An aromatic side chain on a loop, a phenylalanine just beyond the end of a helix, distinguished the site studied on the constitutive ornithine decarboxylase of Gammaproteobacteria. The binder was a nanobody, numbered here sequentially along its chain, as is the target. All structures and all effects of substitution came from computed predictions rather than measurement.

Target sequence: MTSLRLSEAEGRVAAEGALPYPPGVLCVVPGEVWGGAVLRYFLALEEGVNMLPGFSPELQGVYSETDPDGIKRLYGNVLKA

Starting nanobody: QVQLQESGGGLVQPGGSLRLSCAASGSDAKFLLMGWYRQAPGKQREQVATITARYSPYYADSVKGRFTISRDNAKNTVYLQMNSLKPEDTAVYYCNALYAVSSSGFGESWGQGTQVTVSS

Backbone model:
């Protein structure tokens, strides 16, 4: 599996399940293709992490990292192409 | 408690236009994502369009080029301009919002839906 920015994940196959906490919102399961509503949901959370001081939502299968440019981005694990 | 109220649905002929509106009330929450889903009889609810707090839109392939989503963050209102309507667009349209409620929490709300019918 390979870790990559969710902003670059469209069309890639999820290697692990991803779920924003609390449950009741869209999720991806292992083997599903990243895209559509669930990807847009996580990217909206990424915007929130950068816009709202102290906003740090609990996420499963998606990991927040601060990149060298100082911007926080969400990462997910995908199957190799 | 965030409440969403849709308006603007109705009956329209093929090729016509409608503009849906959805206003959020009941909180000063920060709305991260607002958008529209639809459900036709006998079908699963599907995403139509969404827009982030920074106005980044997304569209389902079936509506690209015909529908335009926009939002007014000062009013916590999202709009869907639907042009070149087809009978296949007939559905109940639901507003949906994702909002931050605390430093680690967020919530989701759905509207009650507004009927759009495209028929001659």
């Amino acid at each position: 599996m390979t870790s990559l920015r969710l902003s670059e994940a469209e069309g890639r196959v999820a290697a692990e399940g991803a779920l924003p906490y609390p449950p009741g919102v869209l999720c991806v399961v292992p083997g599903e293709v990243w895209g559509g509503a669930v990807l847009r949901y996580f990217l909206a959370l990424e915007e929130g992490v950068n816009m709202l001081p102290g906003f740090s939502p609990e996420l499963q299968g998606v990991y927040s990292e601060t990149d060298p440019d100082g911007i926080k981005r969400l990462y997910g694990n995908v199957l190799k192409a | 408690q965030v409440q969403l109220q849709e308006s603007g649905g109705g009956l329209v002929q093929p090729g016509g236009s409608l503009r849906l509106s959805c206003a959020a009330s009941g909180s000063d929450a920060k709305f991260l994502l607002m958008g529209w889903y639809r459900q036709a009889p006998g079908k699963q609810r599907e995403q139509v369009a969404t827009i982030t707090a920074r106005y980044s839109p997304y569209y389902a392939d079936s509506v690209k080029g015909r529908f335009t989503i926009s939002r007014d963050n000062a009013k916590n209102t999202v709009y869907l301009q639907m042009n070149s309507l087809k009978p296949e667009d007939t559905a109940v349209y639901y507003c949906n919002a994702l909002y931050a409620v605390s430093s680690s929490g967020f919530g989701e709300s759905w509207g009650q839906g507004t009927q759009v019918t495209v028929s001659s």

In the starting model, Lys30, Leu32 and Leu33 of CDR1 lay against target Leu52, Phe55 and the Tyr41/Ala44 pair, respectively. CDR2 met target Arg40, Glu47 and Met51 on the helix, while CDR3 covered target Tyr41, Leu45 and the neighboring loops. This design was the first current lead.

The first mutant, S104R in CDR3, was predicted to be neutral. Ser104 had only grazed target Ser56, Pro57 and Glu58, whereas arginine formed a salt bridge with Glu58. An ion pair at the rim of an interface may barely repay the cost of shedding water, and serine was retained.

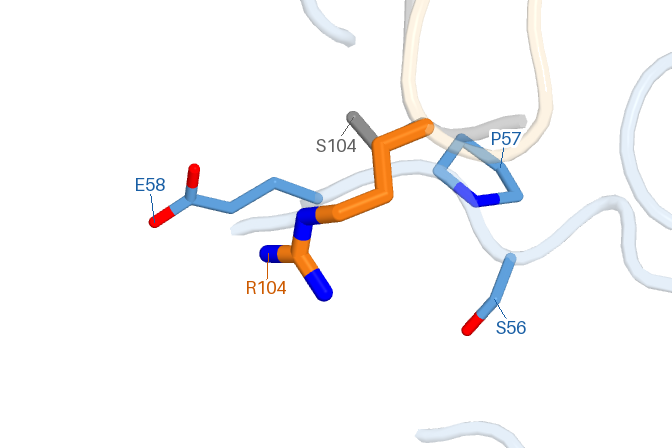
S104R beside target Ser56, Pro57 and Glu58, with the old side chain in gray, the new one in orange and target residues in blue. Dashes in these pictures mark polar contacts in a single prediction; the text counts only contacts that most of the models share.

R54L in CDR2 left predicted affinity essentially unchanged and was not adopted. Like arginine, leucine rested against target Glu47 and Met51 and hydrogen-bonded to Glu47 through its backbone. The positive charge thus appeared dispensable, despite the adjacent acid.

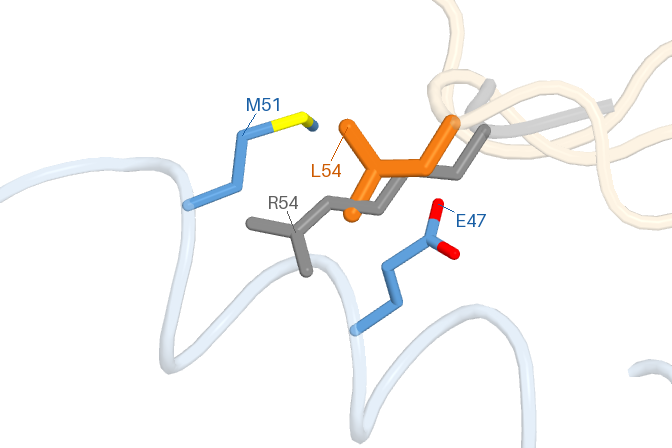
R54L with target Glu47 and Met51.

The calculation was indifferent to L98M in CDR3. Methionine kept the contacts of leucine with target Tyr41 and Leu45 and added Ala44. Binder Thr52 shifted its packing from target Glu47 to Ala44, and binder Tyr58 reached target Ala37. These adjustments apparently offered no net gain, and leucine stayed.

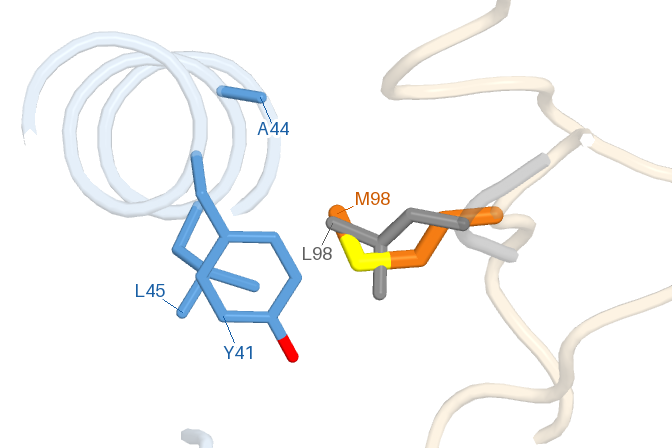
L98M with target Tyr41, Ala44 and Leu45.

F106V in CDR3 was predicted to strengthen binding, and this mutant became the current lead. Phenylalanine had spread across target Pro20, Tyr21, Pro22, Val25, Tyr41, Leu45 and Pro57, while valine touched only Leu45 and Phe55. The smaller footprint did not itself explain the gain, although a compact side chain may have settled more easily against these two hydrophobic residues.

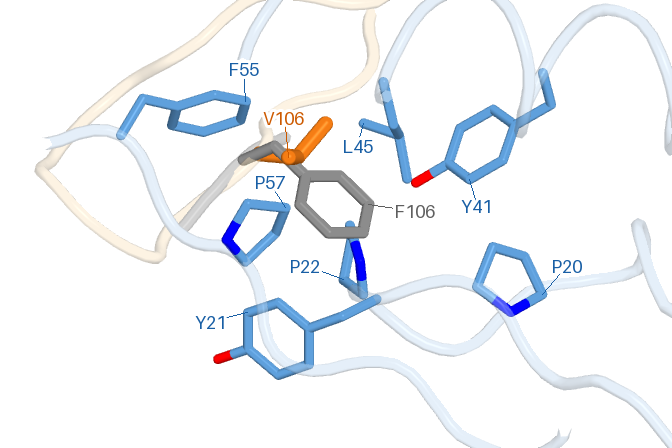
F106V among target Pro20, Tyr21, Pro22, Tyr41, Leu45, Phe55 and Pro57.

With L32T in CDR1 and S103R in CDR3 together, predicted affinity was far lower, and both were discarded. In the current lead, Leu32 lay against target Phe55, and Ser103 shared a main-chain hydrogen bond with target Ser56. The mutant could not be placed reliably on the target. A shorter, more polar residue at 32 or a bulky one at 103 could each have been responsible.

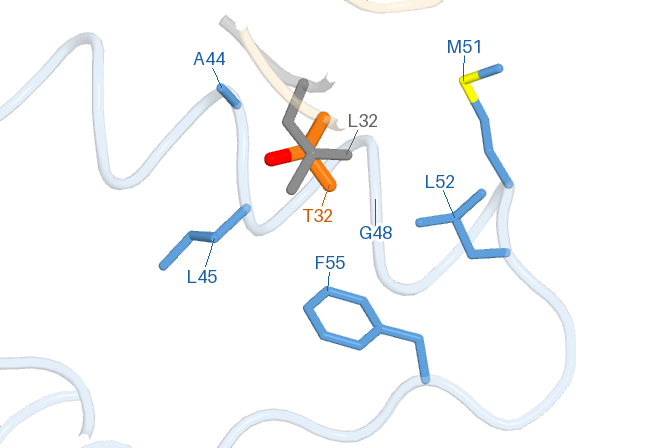
L32T with target Ala44, Leu45, Gly48, Met51, Leu52 and Phe55.

Pairing L32Y with the CDR3 substitution A100S was predicted to be deleterious, so the current lead stood. Both original residues had made nonpolar contact with target Phe55. No trustworthy complex emerged for the mutant, so crowding or an unsatisfied hydroxyl near that ring remained conjecture, and neither substitution could be singled out.

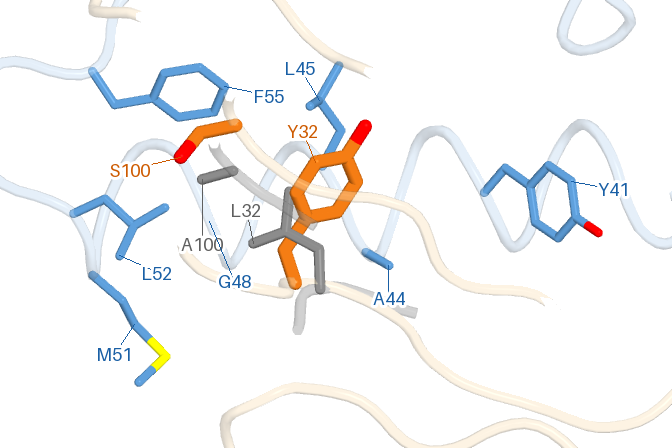
L32Y and A100S with target residues including Tyr41, Leu45, Leu52 and Phe55.

The CDR3 double mutant S104Y and V106F was disfavored by the calculation and set aside. Tyrosine leaned on target Ser56, which serine had scarcely reached. The restored phenylalanine contacted target Pro20, Tyr21, Leu45 and Pro57 but lacked the contact of valine with Phe55. Given the earlier F106V result, the reversion was a plausible cause, though the effect of tyrosine was not separated from it.

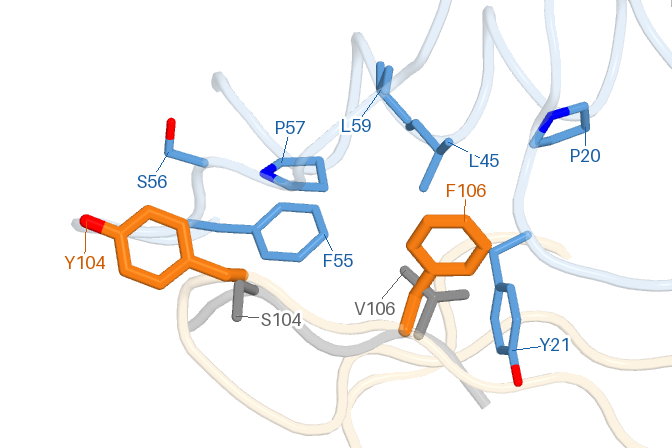
S104Y and V106F with target residues including Tyr21, Leu45, Phe55, Ser56 and Pro57.

R54L, now made alongside Val106, was predicted to be harmless but no help. The backbone hydrogen bond to target Glu47 persisted, as did packing against Glu47 and Met51, suggesting that leucine could stand in for the aliphatic stem of arginine. The current lead kept Arg54.

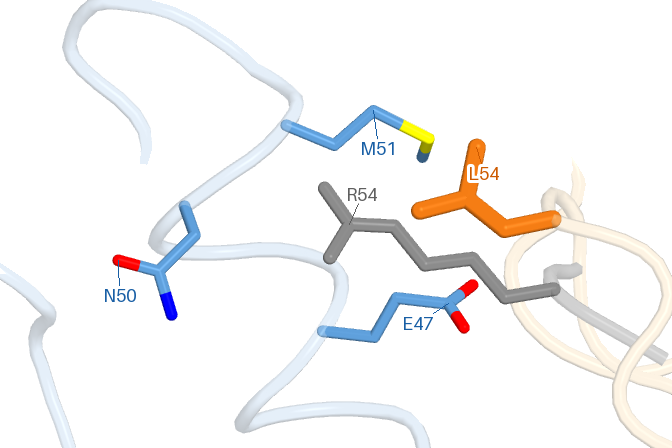
R54L with target Glu47, Asn50 and Met51.

Repeating S104R on the current lead made no appreciable difference to predicted affinity. Where serine had brushed target Tyr21 and the Ser56 to Glu58 stretch, arginine hydrogen-bonded to the Ser56 backbone and lay along Glu58 in a salt bridge. The cost of desolvating and ordering a long side chain may have offset these interactions, and the substitution was dropped.

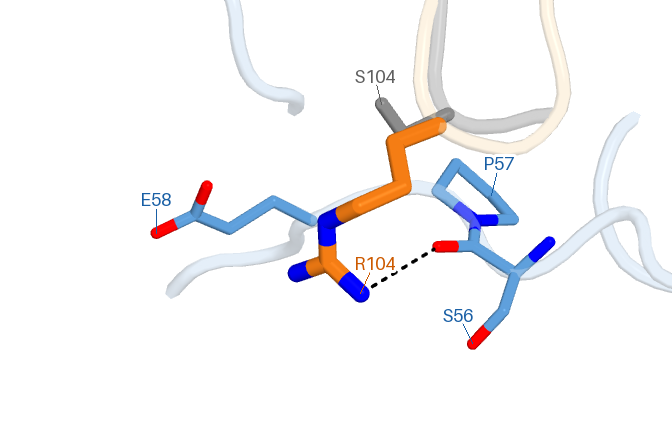
S104R with target Ser56, Pro57 and Glu58.

R54S was neither favored nor disfavored by the calculation and was not carried forward. Serine gave up packing against target Glu47 and Met51, but kept the backbone hydrogen bond to Glu47 and added one from its hydroxyl. Framework Gln47 of the binder lost a hydrogen bond to the backbone of target Ala37. The main-chain bond, common to arginine, leucine and serine, may explain the tolerance of position 54.

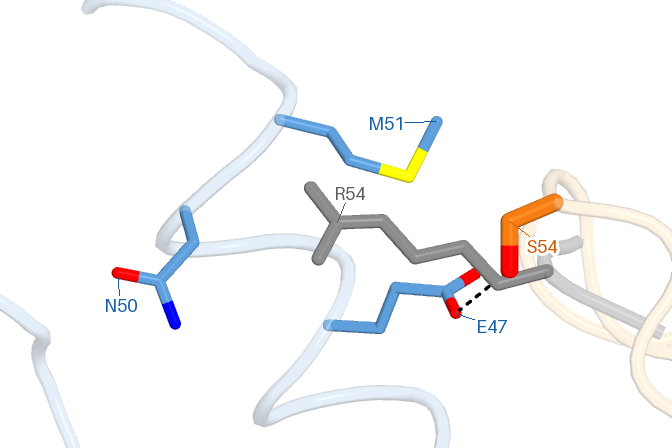
R54S with target Glu47, Asn50 and Met51.

Combining L32M and L33Y in CDR1 was predicted to weaken binding greatly, and the mutant was rejected. Leu32 had contacted target Phe55, and Leu33 target Tyr41 and Ala44. Their replacements yielded no dependable binding geometry. A tyrosine may have been too large for the space against the helix, but the methionine could equally have contributed.

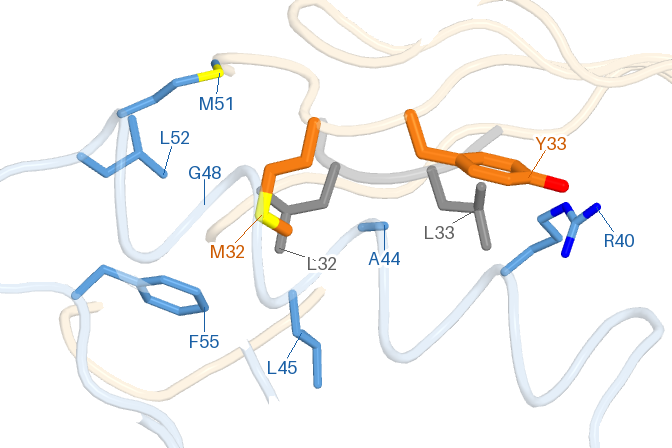
L32M and L33Y with target residues including Arg40, Ala44, Leu45 and Phe55.

V106R was predicted to be harmful, and valine was retained. Arginine exchanged nonpolar contacts with target Leu45 and Phe55 for hydrogen bonds to target Tyr41 and the Tyr21 backbone. These probably failed to compensate for placing a charge in hydrophobic surroundings. Together with the phenylalanine results, this pointed to a preference for a small nonpolar residue.

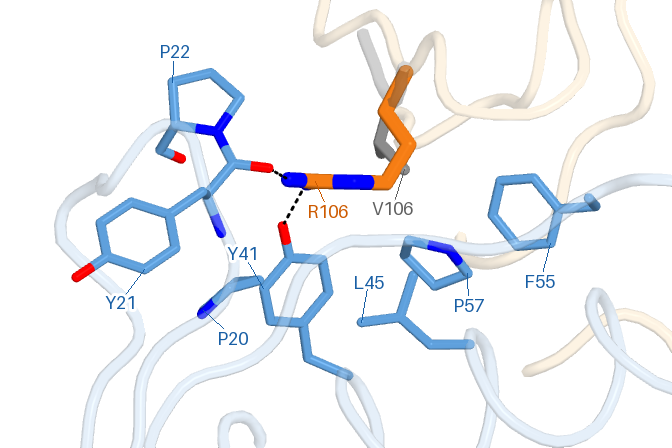
V106R with target residues including Tyr21, Tyr41, Leu45 and Phe55.

Predicted affinity was higher with L98W, which entered the current lead. Leucine had touched only target Tyr41 in this background, whereas tryptophan also reached Leu26. Elsewhere, binder Leu33 and Thr52 gained contact with target Arg40, and binder Tyr55 with target Ser7, while binder Leu33, Ala53 and Arg54 lost packing against target Ala44, Met51 and Glu47, respectively. The broad indole may have filled space that leucine, and methionine in the earlier background, left open.

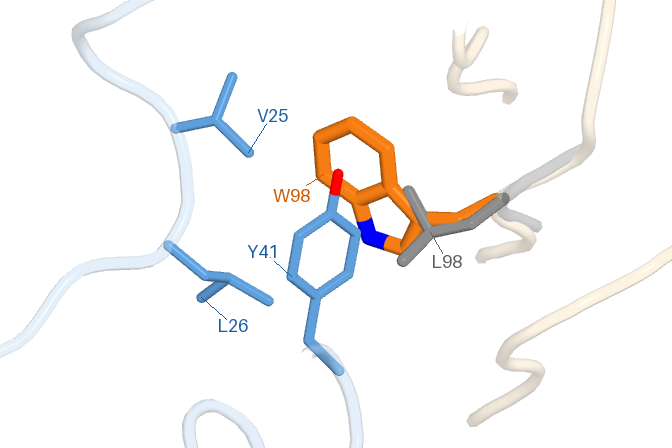
L98W with target Val25, Leu26 and Tyr41.

A100V was predicted to be neutral, and alanine stayed. Either residue sat against target Phe55, so there seemed to be room for slightly more bulk but no reward for it. The packing lost with L98W returned, while binder Leu33, Thr52 and Tyr55 parted from target Tyr41, Arg40 and Ser7, respectively.

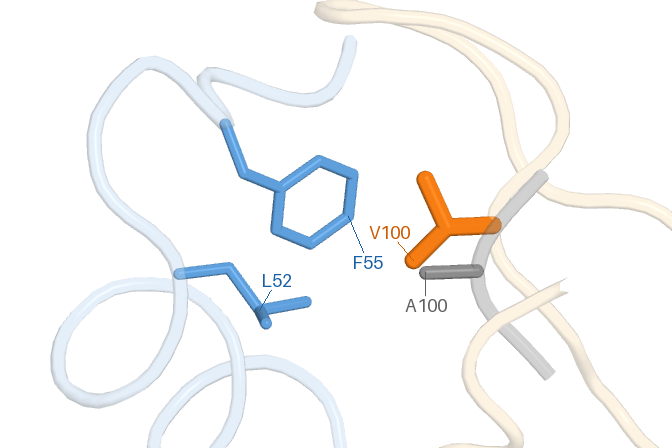
A100V with target Leu52 and Phe55.

K30V in CDR1 together with R54L was predicted to be beneficial, and both passed into the current lead. Valine took over the contact of lysine with target Leu52, and Leu54 added packing against target Glu47 and Met51 while keeping the backbone hydrogen bond. Binder Leu33 moved from target Tyr41 to Ala44, binder Ala53 regained target Met51, and binder Trp98 reached target Pro20. Binder Thr52 and Tyr55 lost target Arg40 and Ser7. Uncharged side chains plausibly suited the nonpolar surface of target Met51 and Leu52. However, K30V was never examined alone, and R54L had been neutral only in backgrounds lacking Trp98, so the gain could be assigned only to the pair.

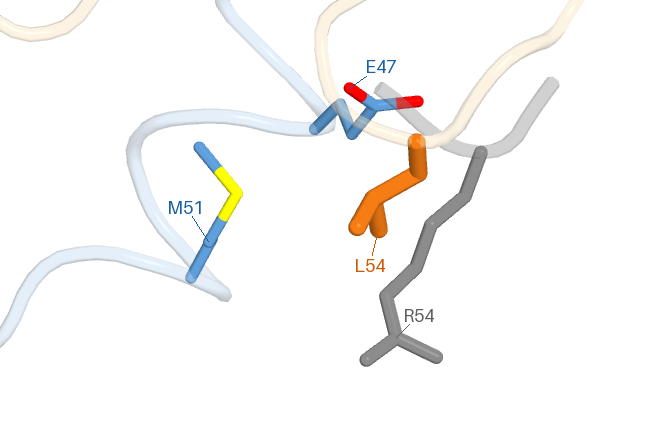
R54L with target Glu47 and Met51, the previous binder superimposed on the new pose.

Y58G in CDR2 was predicted neither to strengthen nor to weaken binding, and it was not adopted. Removing the ring nearly abolished the contact of this position with target Arg40, but binder Thr50 and the backbone of binder Ser56 formed hydrogen bonds to that arginine, perhaps in compensation. Binder Trp98 shifted from target Pro20 to Pro22.

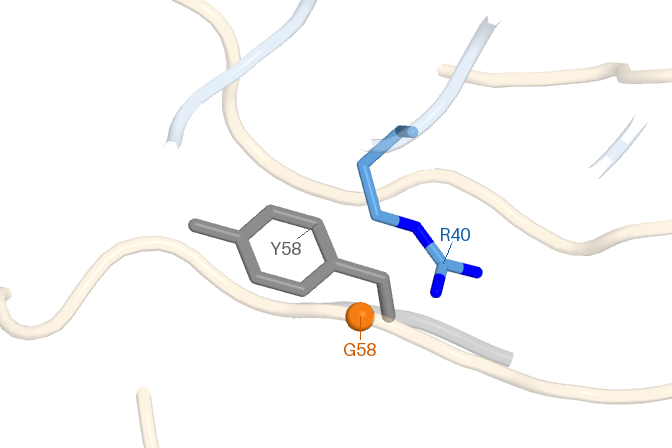
Y58G with target Arg40.

The best design overall carried K30V, R54L, L98W and F106V. Its predicted affinity was far higher than that of the starting nanobody, although the interface was modelled with only moderate confidence.

Final nanobody: QVQLQESGGGLVQPGGSLRLSCAASGSDAVFLLMGWYRQAPGKQREQVATITALYSPYYADSVKGRFTISRDNAKNTVYLQMNSLKPEDTAVYYCNAWYAVSSSGVGESWGQGTQVTVSS

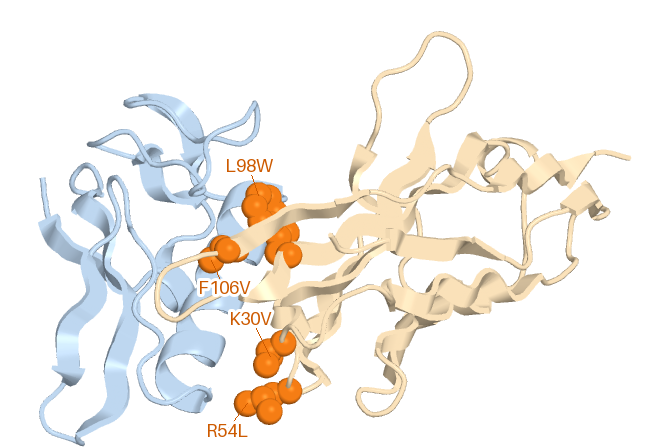
The final complex, with the target in pale blue, the binder in pale orange and the side chains that differ from the start as orange spheres.

Taken together, the predictions favored a largely nonpolar binder surface fitted around target Phe55 and Tyr41. On the binder, this meant a large aromatic residue at 98 against Tyr41, with leucine at 32, alanine or valine at 100 and a compact valine at 106 around Phe55. Aliphatic residues at 30 and 54, facing target Leu52 and Met51, were favored as a pair. The polar contacts that persisted ran from binder Thr52 and the CDR2 backbone to target Glu47, and from the backbone of binder Ser103 to that of target Ser56.

Binder positions 54, 58 and 104 tolerated the single substitutions tried, and a salt bridge to target Glu58 brought no predicted benefit. The calculations argued against a bulky or charged residue at 106. They also disfavored every mutant that replaced Leu32, though always alongside a second substitution, at 33, 100 or 103. The cautious course was therefore to preserve both CDR1 leucines and Ser103, and to keep polar groups away from target Phe55.